# A minibinder against ribosomal protein uL18

The starting design is a helical minibinder of 71 residues that lays its first two helices across the strands and adjoining loops of its target, the large ribosomal subunit protein uL18 of Polynucleobacter asymbioticus. All structures and binding outcomes described here are computed, not measured.

Target sequence: MNKDESRQRRARQTRIRIAEAQANRLTVIRSNTHISAQVYSPCGTKVVAAASTMEKDLRQAIKNGGNAQAAAQIGKLVAERAVKAGVVDVAFDRSGHRYHGRIKALAEAAREAGLKF

Starting binder sequence: SRDDRRFYYFTGIVNYYLERGEDTATAVAGALMALGLGDDALDDIDDDFIDRLRQSLPEAADELARRKRAR

Backbone model:
Amino acid sequence: MNKDESRQRRARQTRIRIAEAQANRLTVIRSNTHISAQVYSPCGTKVVAAASTMEKDLRQAIKNGGNAQAAAQIGKLVAERAVKAGVVDVAFDRSGHRYHGRIKALAEAAREAGLKF
Amino acid sequence: SRDDRRFYYFTGIVNYYLERGEDTATAVAGALMALGLGDDALDDIDDDFIDRLRQSLPEAADELARRKRAR
Repeated sequence: MNKDESRQRRARQTRIRIAEAQANRLTVIRSNTHISAQVYSPCGTKVVAAASTMEKDLRQAIKNGGNAQAAAQIGKLVAERAVKAGVVDVAFDRSGHRYHGRIKALAEAAREAGLKF
Repeated sequence: SRDDRRFYYFTGIVNYYLERGEDTATAVAGALMALGLGDDALDDIDDDFIDRLRQSLPEAADELARRKRAR
């Protein structure tokens, strides 16, 4: 790798970090029996949208909040709510979770429902 | 401070769900989960947090205090 390629790679990483800090942020939290997702404003003090398997109507419709199907439903719902609130572009914050299983199912459903990340 | 950020996240999620028509217990549970605060993490919620919450969201503060006592 030459010096120009290394410098450009480092500059891209910096630009990515700055863009992520200034973007609306999609976060995901999971437990054995539930999953939730939130979209926060860039400063982190405003909730643009949220969805959780703990919601009254979803508790009745989703018997097991710990699987990929429930995760996809939450991803679709949080994305629909965020889009309705005027937010389409987000940074996806996995918070250390691996991109597979429930996290992947949620993210793919959110993209299909209109979020860009 | 981190305590201020946690307070704003918590109240923000509670208000979000209350405005959607969820009951107080569900809104509080959702906020705790959204912050990654399971039952064990209720130890990190002190009386000052609850007292501050009671100034704007008294029913949510009572529910949070109830959950903390029930542990």

Along the binder's first helix, Tyr8, Tyr9, Ile13 and Tyr16 cover a target surface that includes Tyr40, Gly44, Thr45, Val47 and Ala49. Binder Tyr17 hydrogen-bonds to the backbone of target Ala51 and Ser52, and Glu22, in the binder's next loop, to that of target Lys56. From the second helix, Thr26 reaches target Arg59, Met33 lies among target Ile29, Ile35, Met54 and their neighbors, and Ala34 rests on target Gln38.

Each mutant of the binder is made from, and compared with, the baseline, meaning the best design so far.

## 1. Tyr16 to Leu

Tyr16, in the binder's first helix, lies against target Val47, Ala49 and Ala50. The predicted outcome of changing it to Leu is a gain of affinity, and this mutant becomes the baseline.

Leucine keeps Val47 and Ala49 but releases Ala50. Elsewhere, binder Tyr9, Tyr17 and Thr26 gain contact with target Val47, Ala51 and Met54, respectively. A smaller hydrophobic side chain may let both helices settle closer.

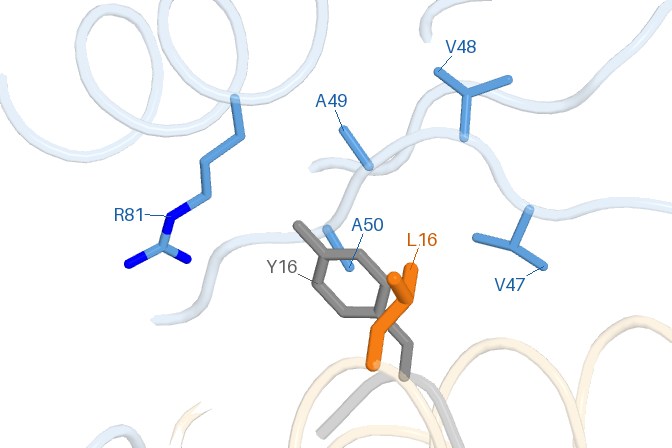
Tyr16 to Leu near target Val47, Ala49 and Ala50, with the old side chain gray, the new one orange and target residues blue. In every panel, a dashed line is a polar contact in that particular model; some don't hold up in repeat predictions, and the text doesn't count them.

## 2. Tyr9 to Gln and Glu59 to Lys

Binder Tyr9 touches target Tyr40, Gly44 and Val47, while Glu59, in the binder's fifth helix, has no lasting contact. Applied together, Tyr9 to Gln and Glu59 to Lys are predicted to benefit binding, and both are carried forward.

Gln9 stays against Tyr40 and hydrogen-bonds to the Gly44 backbone, although binder Ile13 leaves Tyr40. Lys59 remains off the interface. The amide's bond to the target loop is a plausible cause, but the mutations are not tested separately.

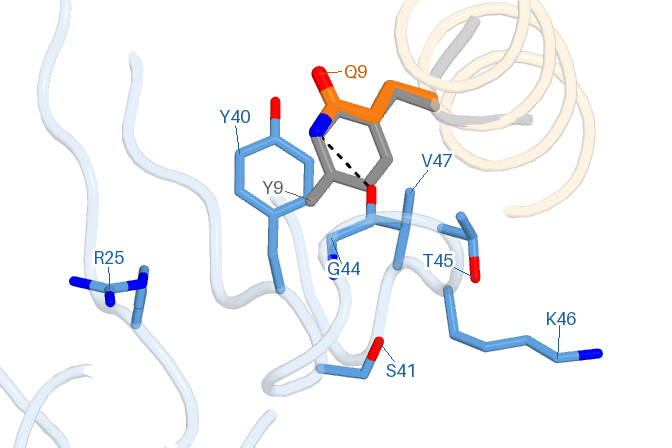
Tyr9 to Gln, with target Tyr40, Gly44 and Val47.

## 3. Arg5 to Ala and Glu22 to Asp

Arg5, early in the first helix, rests on target Gly44. Binder Glu22 lies against target Glu55 and bonds to the Lys56 backbone. If they become Ala and Asp, respectively, the complex is expected to form far less readily.

Ala5 only grazes the target. Asp22 keeps the backbone bond, but binder Tyr17 loses its bonds to target Ala51 and Ser52. The shorter acid may pull the helix out of position, or the arginine may have steadied it.

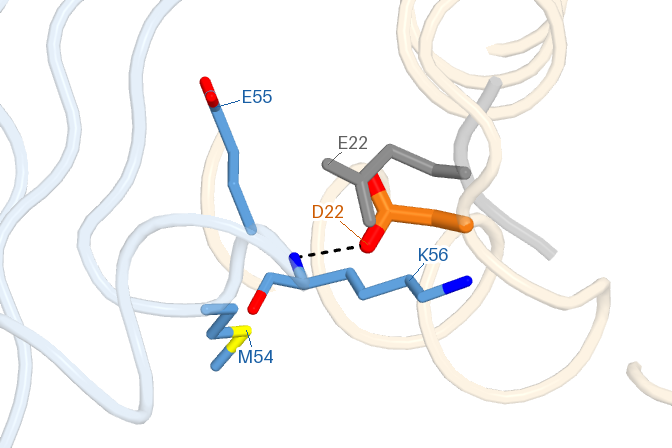
Glu22 to Asp beside target Met54, Glu55 and Lys56.

## 4. Gln9 to Tyr and Ala34 to Asp

Here Gln9, which meets target Tyr40 and Gly44, returns to Tyr, and Ala34, which rests on target Gln38, becomes Asp. Predicted binding is greatly diminished.

The binder cannot be placed reliably, so there are no new contacts to interpret. Since earlier designs accommodate Tyr9, suspicion falls on the larger, charged side chain at position 34, though its effect is not isolated.

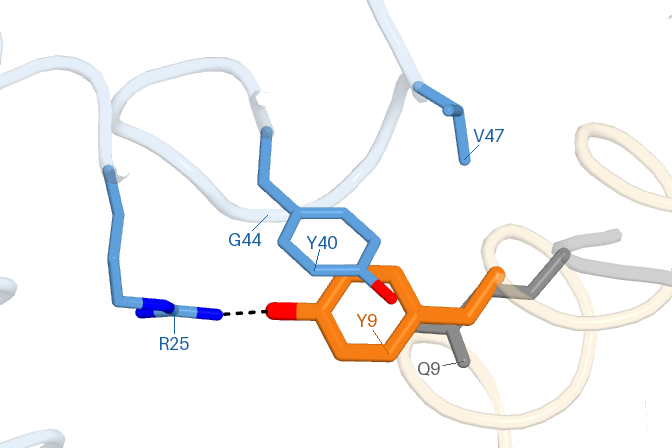
Gln9 to Tyr, with target Arg25, Tyr40, Gly44 and Val47.

## 5. Ile13 to Tyr and Leu16 to Val

Binder Ile13 and Leu16 share target Val47, and Leu16 also reaches Ala49. With Tyr at 13 and Val at 16, the prediction is a loss of affinity.

Tyr13 leaves Val47 for target Gln38 and Ala50, while Val16 falls short of Ala49. New hydrogen bonds appear at binder Tyr17, Arg20 and Ala34, but they apparently cannot repay the thinner hydrophobic cover around Val47.

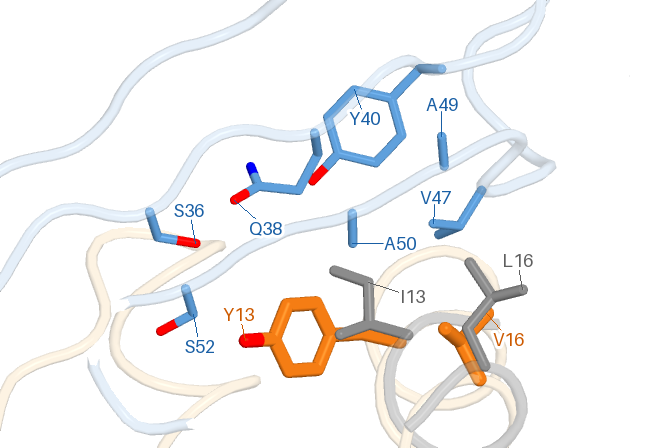
Ile13 to Tyr and Leu16 to Val over target Gln38, Val47, Ala49 and Ala50.

## 6. Tyr8 to Phe and Ala34 to Leu

Binder Tyr8 sits on target Thr45, and Ala34 on target Gln38. Changing them to Phe and Leu, respectively, is predicted to be highly detrimental to binding.

No dependable arrangement of the complex emerges. Both mutants that enlarge Ala34 share this result, which suggests little room there, but each carries another mutation, and the lost Tyr8 hydroxyl could also matter.

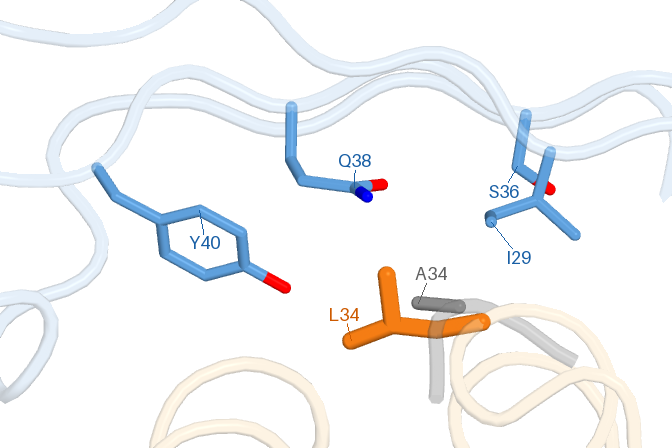
Ala34 to Leu, with target Ile29, Ser36, Gln38 and Tyr40.

## 7. Gln9 to Tyr and Met33 to Asp

Binder Gln9 meets target Tyr40 and Gly44, while Met33 nestles among target Ile29, Arg30, His34, Ile35 and Met54. If the binder takes Tyr at 9 and Asp at 33, the complex is predicted to form much less readily.

Tyr9 trades the Gly44 hydrogen bond for one to target Arg25. Asp33 bonds to target Ser36 but retains only Met54 of its former partners, and binder Tyr17 loses its bond to target Ala51. A short carboxylate probably suits this largely nonpolar patch poorly, though Tyr9 may share the blame.

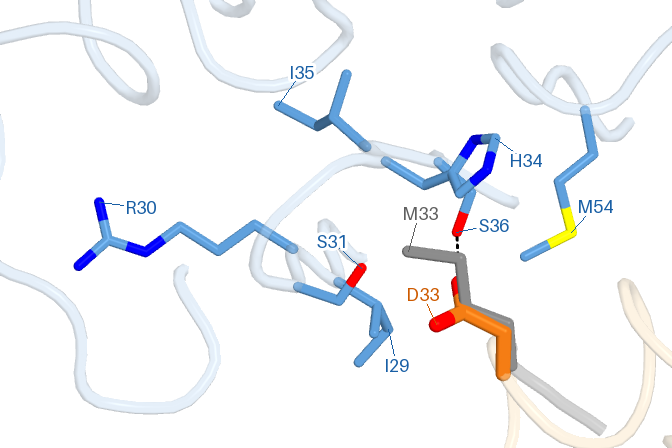
Met33 to Asp among target Ile29, Ile35, Ser36 and Met54.

## 8. Arg20 to Asn

This mutant puts Asn in place of Arg20, which sits late in the first helix against the like-charged target Arg81. Computed binding is essentially unaffected, and the baseline keeps Arg20.

Asn20 scarcely reaches Arg81. Relief from repulsion and loss of packing may cancel, or the position may simply contribute little.

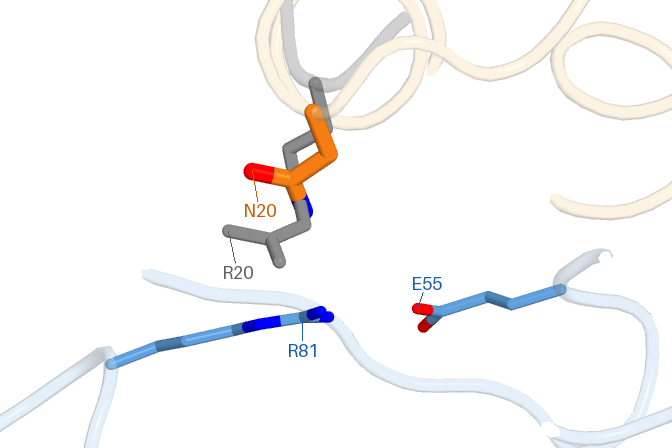
Arg20 to Asn, with target Glu55 and Arg81.

## 9. Glu22 to Tyr

Binder Glu22 bonds to the backbone of target Lys56 despite lying near the negative charge of target Glu55. For its mutation to Tyr, the predicted outcome is lower affinity.

Tyr22 packs against and hydrogen-bonds to target Glu55 and Asp57, and binder Tyr17 gains a bond to Glu55. The Lys56 bond disappears, however, and it seems worth more than these contacts and the relieved repulsion.

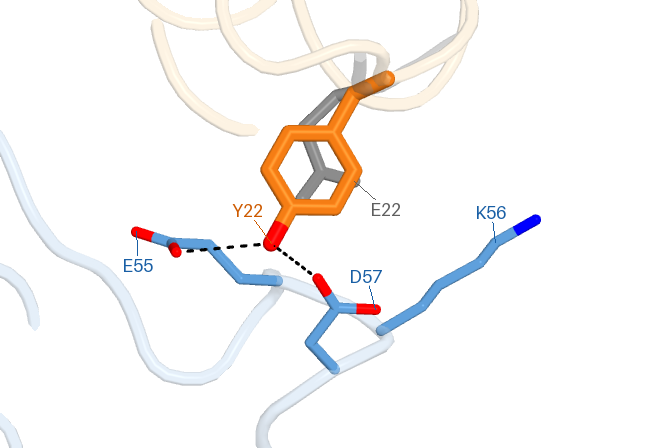
Glu22 to Tyr beside target Glu55, Lys56 and Asp57.

## 10. Met33 to Tyr

Binder Met33 occupies the patch formed by target Ile29, Arg30, His34, Ile35 and Met54. Replacing it with Tyr is predicted to be detrimental to binding.

Tyrosine keeps all these partners, adds target Ser31 and Ser36, and hydrogen-bonds to Ser31 and the His34 backbone. The contacts do not explain the loss. Possibly flexible methionine fits with less strain than a rigid ring.

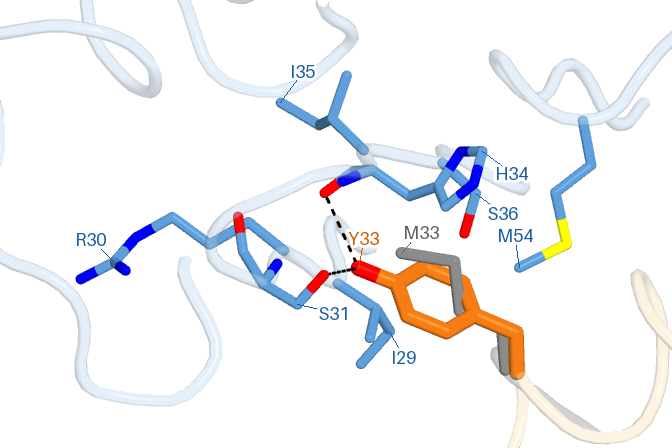
Met33 to Tyr among target Ile29, Ser31, His34 and Met54.

## 11. Glu22 to Gly

From its loop, binder Glu22 contacts target Glu55 and the Lys56 backbone. If it becomes Gly, the complex is expected to form less readily.

Gly22 makes no persistent contact, and binder Tyr17 loses its bond to target Ala51. Removing the charge again fails to help, which suggests that glutamate earns its place by tethering the loop.

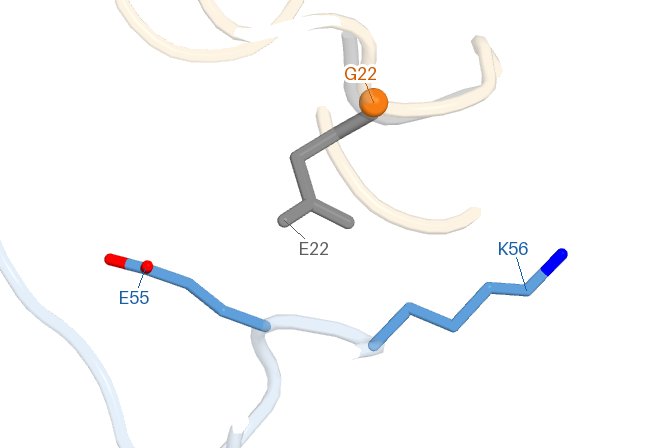
Glu22 to Gly, with target Glu55 and Lys56.

## 12. Gln9 to Met and Ala29 to Gln

Here Met replaces Gln9, the partner of target Tyr40 and Gly44, and Gln replaces Ala29, a second-helix residue that just brushes target Met54. Modelled binding is sharply diminished.

Met9 retains Tyr40 but lacks the Gly44 bond. Gln29 presses on Met54, the backbone of binder Gly21 bonds to target Lys56, and binder Tyr17 loses its bond to target Ala51. The missing amide at 9 and crowding at 29 could both contribute.

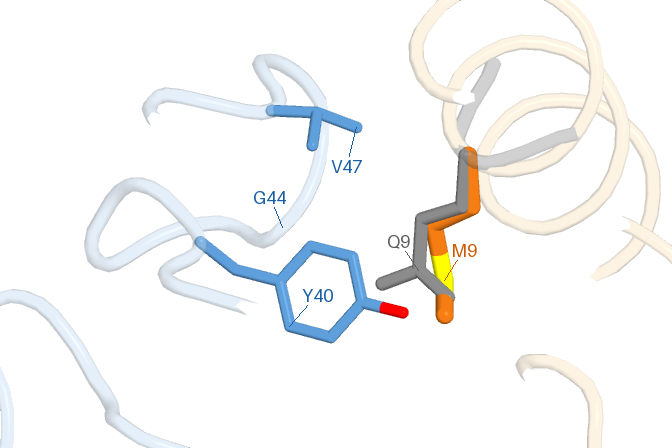
Gln9 to Met near target Tyr40, Gly44 and Val47.

## 13. Thr26 to Tyr

Thr26, in the binder's second helix, hydrogen-bonds to target Arg59. With Tyr in its place, the computed outcome is a loss of affinity.

The ring lies against Arg59 without bonding to it. Threonine probably holds its hydroxyl at a suitable distance, whereas tyrosine carries the same group too far from the helix.

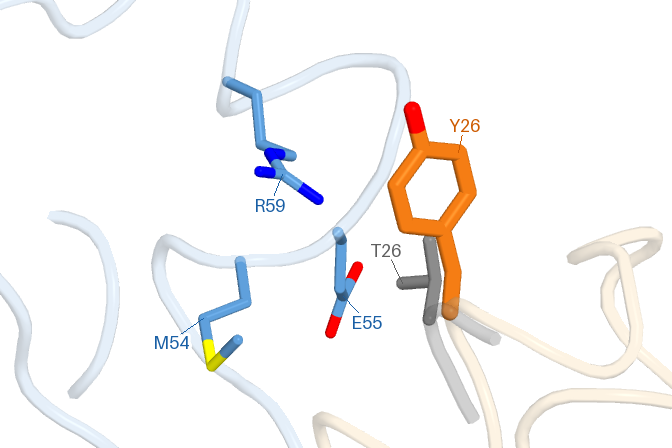
Thr26 to Tyr, with target Met54, Glu55 and Arg59.

## 14. Gln9 to Phe

Binder Gln9 combines packing against target Tyr40 with a bond to the Gly44 backbone. Applied alone, Gln9 to Phe is predicted to weaken binding.

Phe9 touches target Tyr40 and Val47, and the backbone of binder Gly21 gains a bond to target Lys56, but the Gly44 bond is gone. This single mutation supports the inference that the amide is more useful here than extra nonpolar surface.

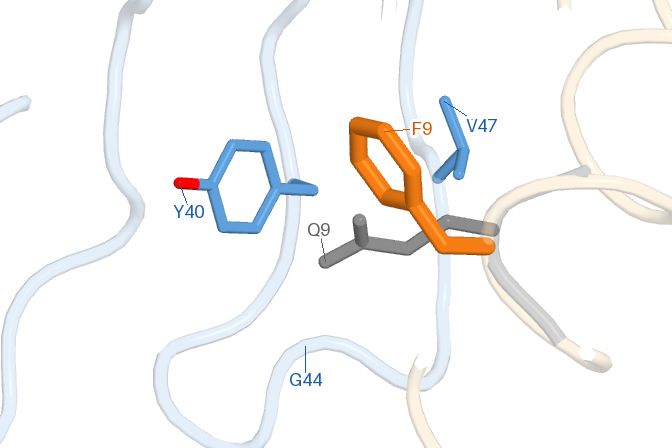
Gln9 to Phe beside target Tyr40, Gly44 and Val47.

## 15. Ile13 to Glu

Ile13, midway along the first helix, leans on target Val47. If it becomes Glu, the complex is predicted to form far less readily.

Glu13 still touches Val47, but binder Tyr17 loses its contact with target Ala50 and its bonds to the Ala51 and Ser52 backbone. Holding a carboxylate against a nonpolar surface is costly, and the disturbance appears to spread to the next helical turn.

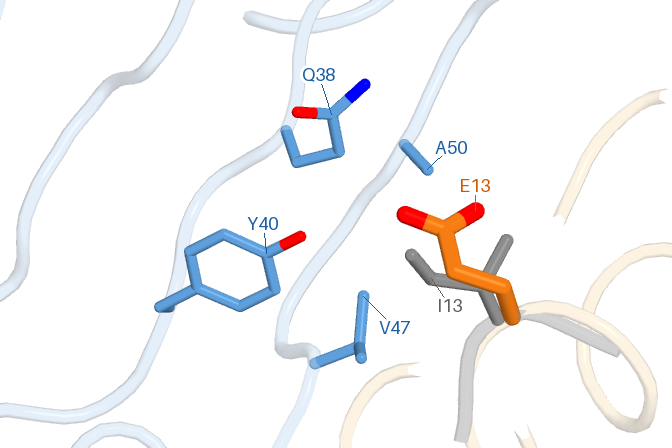
Ile13 to Glu, with target Gln38, Tyr40, Val47 and Ala50.

## 16. Gly38 to Glu

Here Glu replaces Gly38, a binder loop residue with no regular partner on the target. Predicted binding is enhanced, and the mutation joins the baseline.

Glu38 makes only glancing contact with target Met54, too little to explain the gain. It might restrain the loop or complement the target's overall positive charge, but both ideas are conjecture.

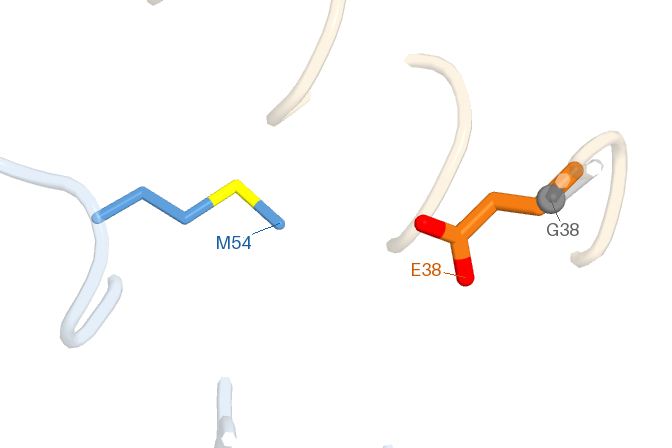
Gly38 to Glu near target Met54.

## 17. Gly12 to Ile and Leu16 to Trp

In the first helix, Gly12 skims target Val47, while Leu16 covers target Val47 and Ala49. For Ile at 12 and Trp at 16, the prediction is a large loss of affinity.

Ile12 meets target Lys46 and Val47, and Trp16 extends to target Ala50 and Arg81. Although binder Tyr8, Tyr17 and Thr26 also gain contacts, Arg5 loses target Gly44, and Gln9 loses both target Tyr40 and its Gly44 bond. The combined bulk may lever the start of the helix out of place.

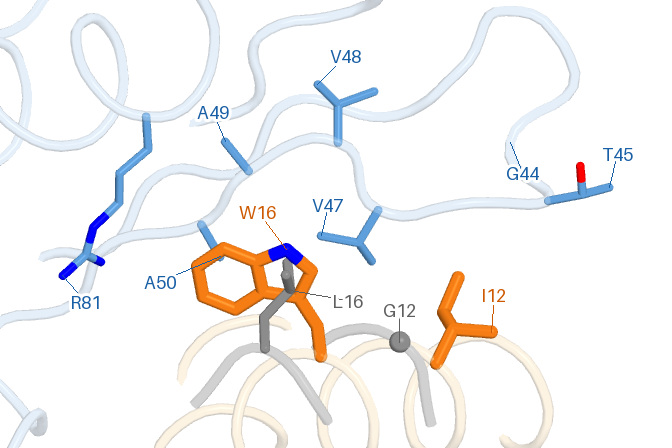
Gly12 to Ile and Leu16 to Trp, with target Gly44, Val47, Ala49 and Arg81.

## 18. Gln9 to Tyr and Met33 to Thr

Binder Gln9 engages target Tyr40 and Gly44, and Met33 spans the target patch around Ile29, Ile35 and Met54. Changing them to Tyr and Thr, respectively, is predicted to be strongly detrimental to binding.

Tyr9 lies against target Tyr40, Gly44 and Val47 without the backbone bond, and Thr33 reaches only Met54. A new salt bridge between binder Arg20 and target Glu55 does not compensate. Threonine is probably too short, although its effect cannot be separated from that of Tyr9.

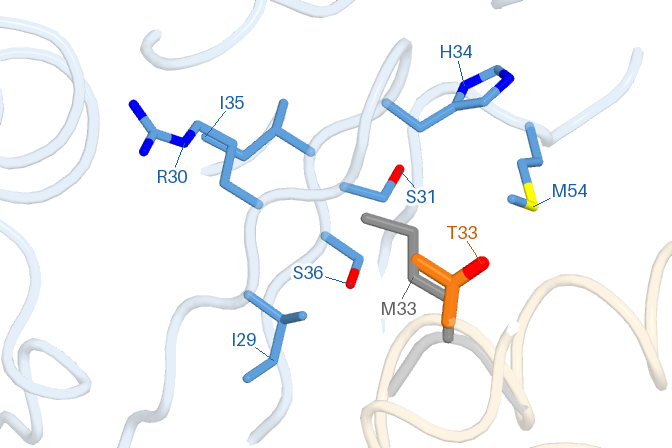
Met33 to Thr among target Ile29, His34, Ile35 and Met54.

## What the target wants from a binder

The best design is mutant 16, which carries Tyr9 to Gln, Tyr16 to Leu, Gly38 to Glu and Glu59 to Lys. It is predicted to bind far better than the starting design, and its interface is modelled with confidence.

Final binder sequence: SRDDRRFYQFTGIVNLYLERGEDTATAVAGALMALGLEDDALDDIDDDFIDRLRQSLPKAADELARRKRAR

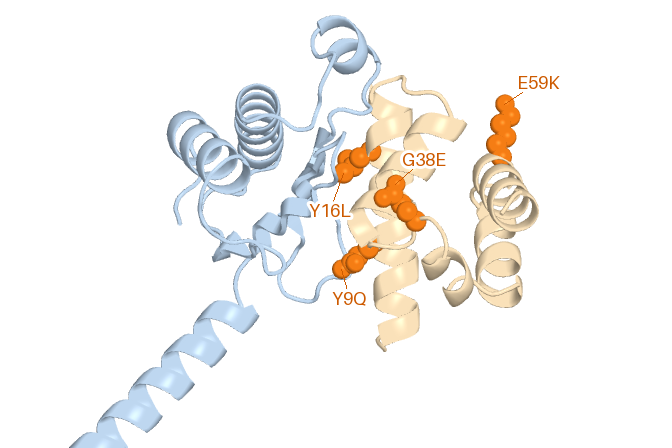
The final complex, with the target pale blue, the binder pale orange and side chains that differ from the start as orange spheres.

On the binder's first helix, the predictions favor medium-sized aliphatic side chains, Ile13 and Leu16, over target Val47. Around these they favor hydrogen bonds to the target's backbone, from Gln9 to Gly44, from Tyr17 to Ala51 and Ser52, and from the loop residue Glu22 to Lys56. Tyr17 is never mutated, but every mutant seen to lose one of its backbone bonds fares worse.

On the second helix, they favor a small hydrogen-bonding residue at 26 facing target Arg59, a long, flexible, nonpolar methionine at 33, and probably a small residue at 34. Glutamate is preferred to glycine at binder position 38 for unclear reasons, while position 20 accepts Arg or Asn.

The predictions argue against an acid at binder position 13, against aromatic rings at 9, 16, 22, 26 and 33, and against removing the side chain at 22. Paired mutations also cast doubt on short polar residues at 33 and added bulk at 12, 29 or 34. On this surface, extra contacts seldom appear to repay the loss of a well-placed hydrogen bond.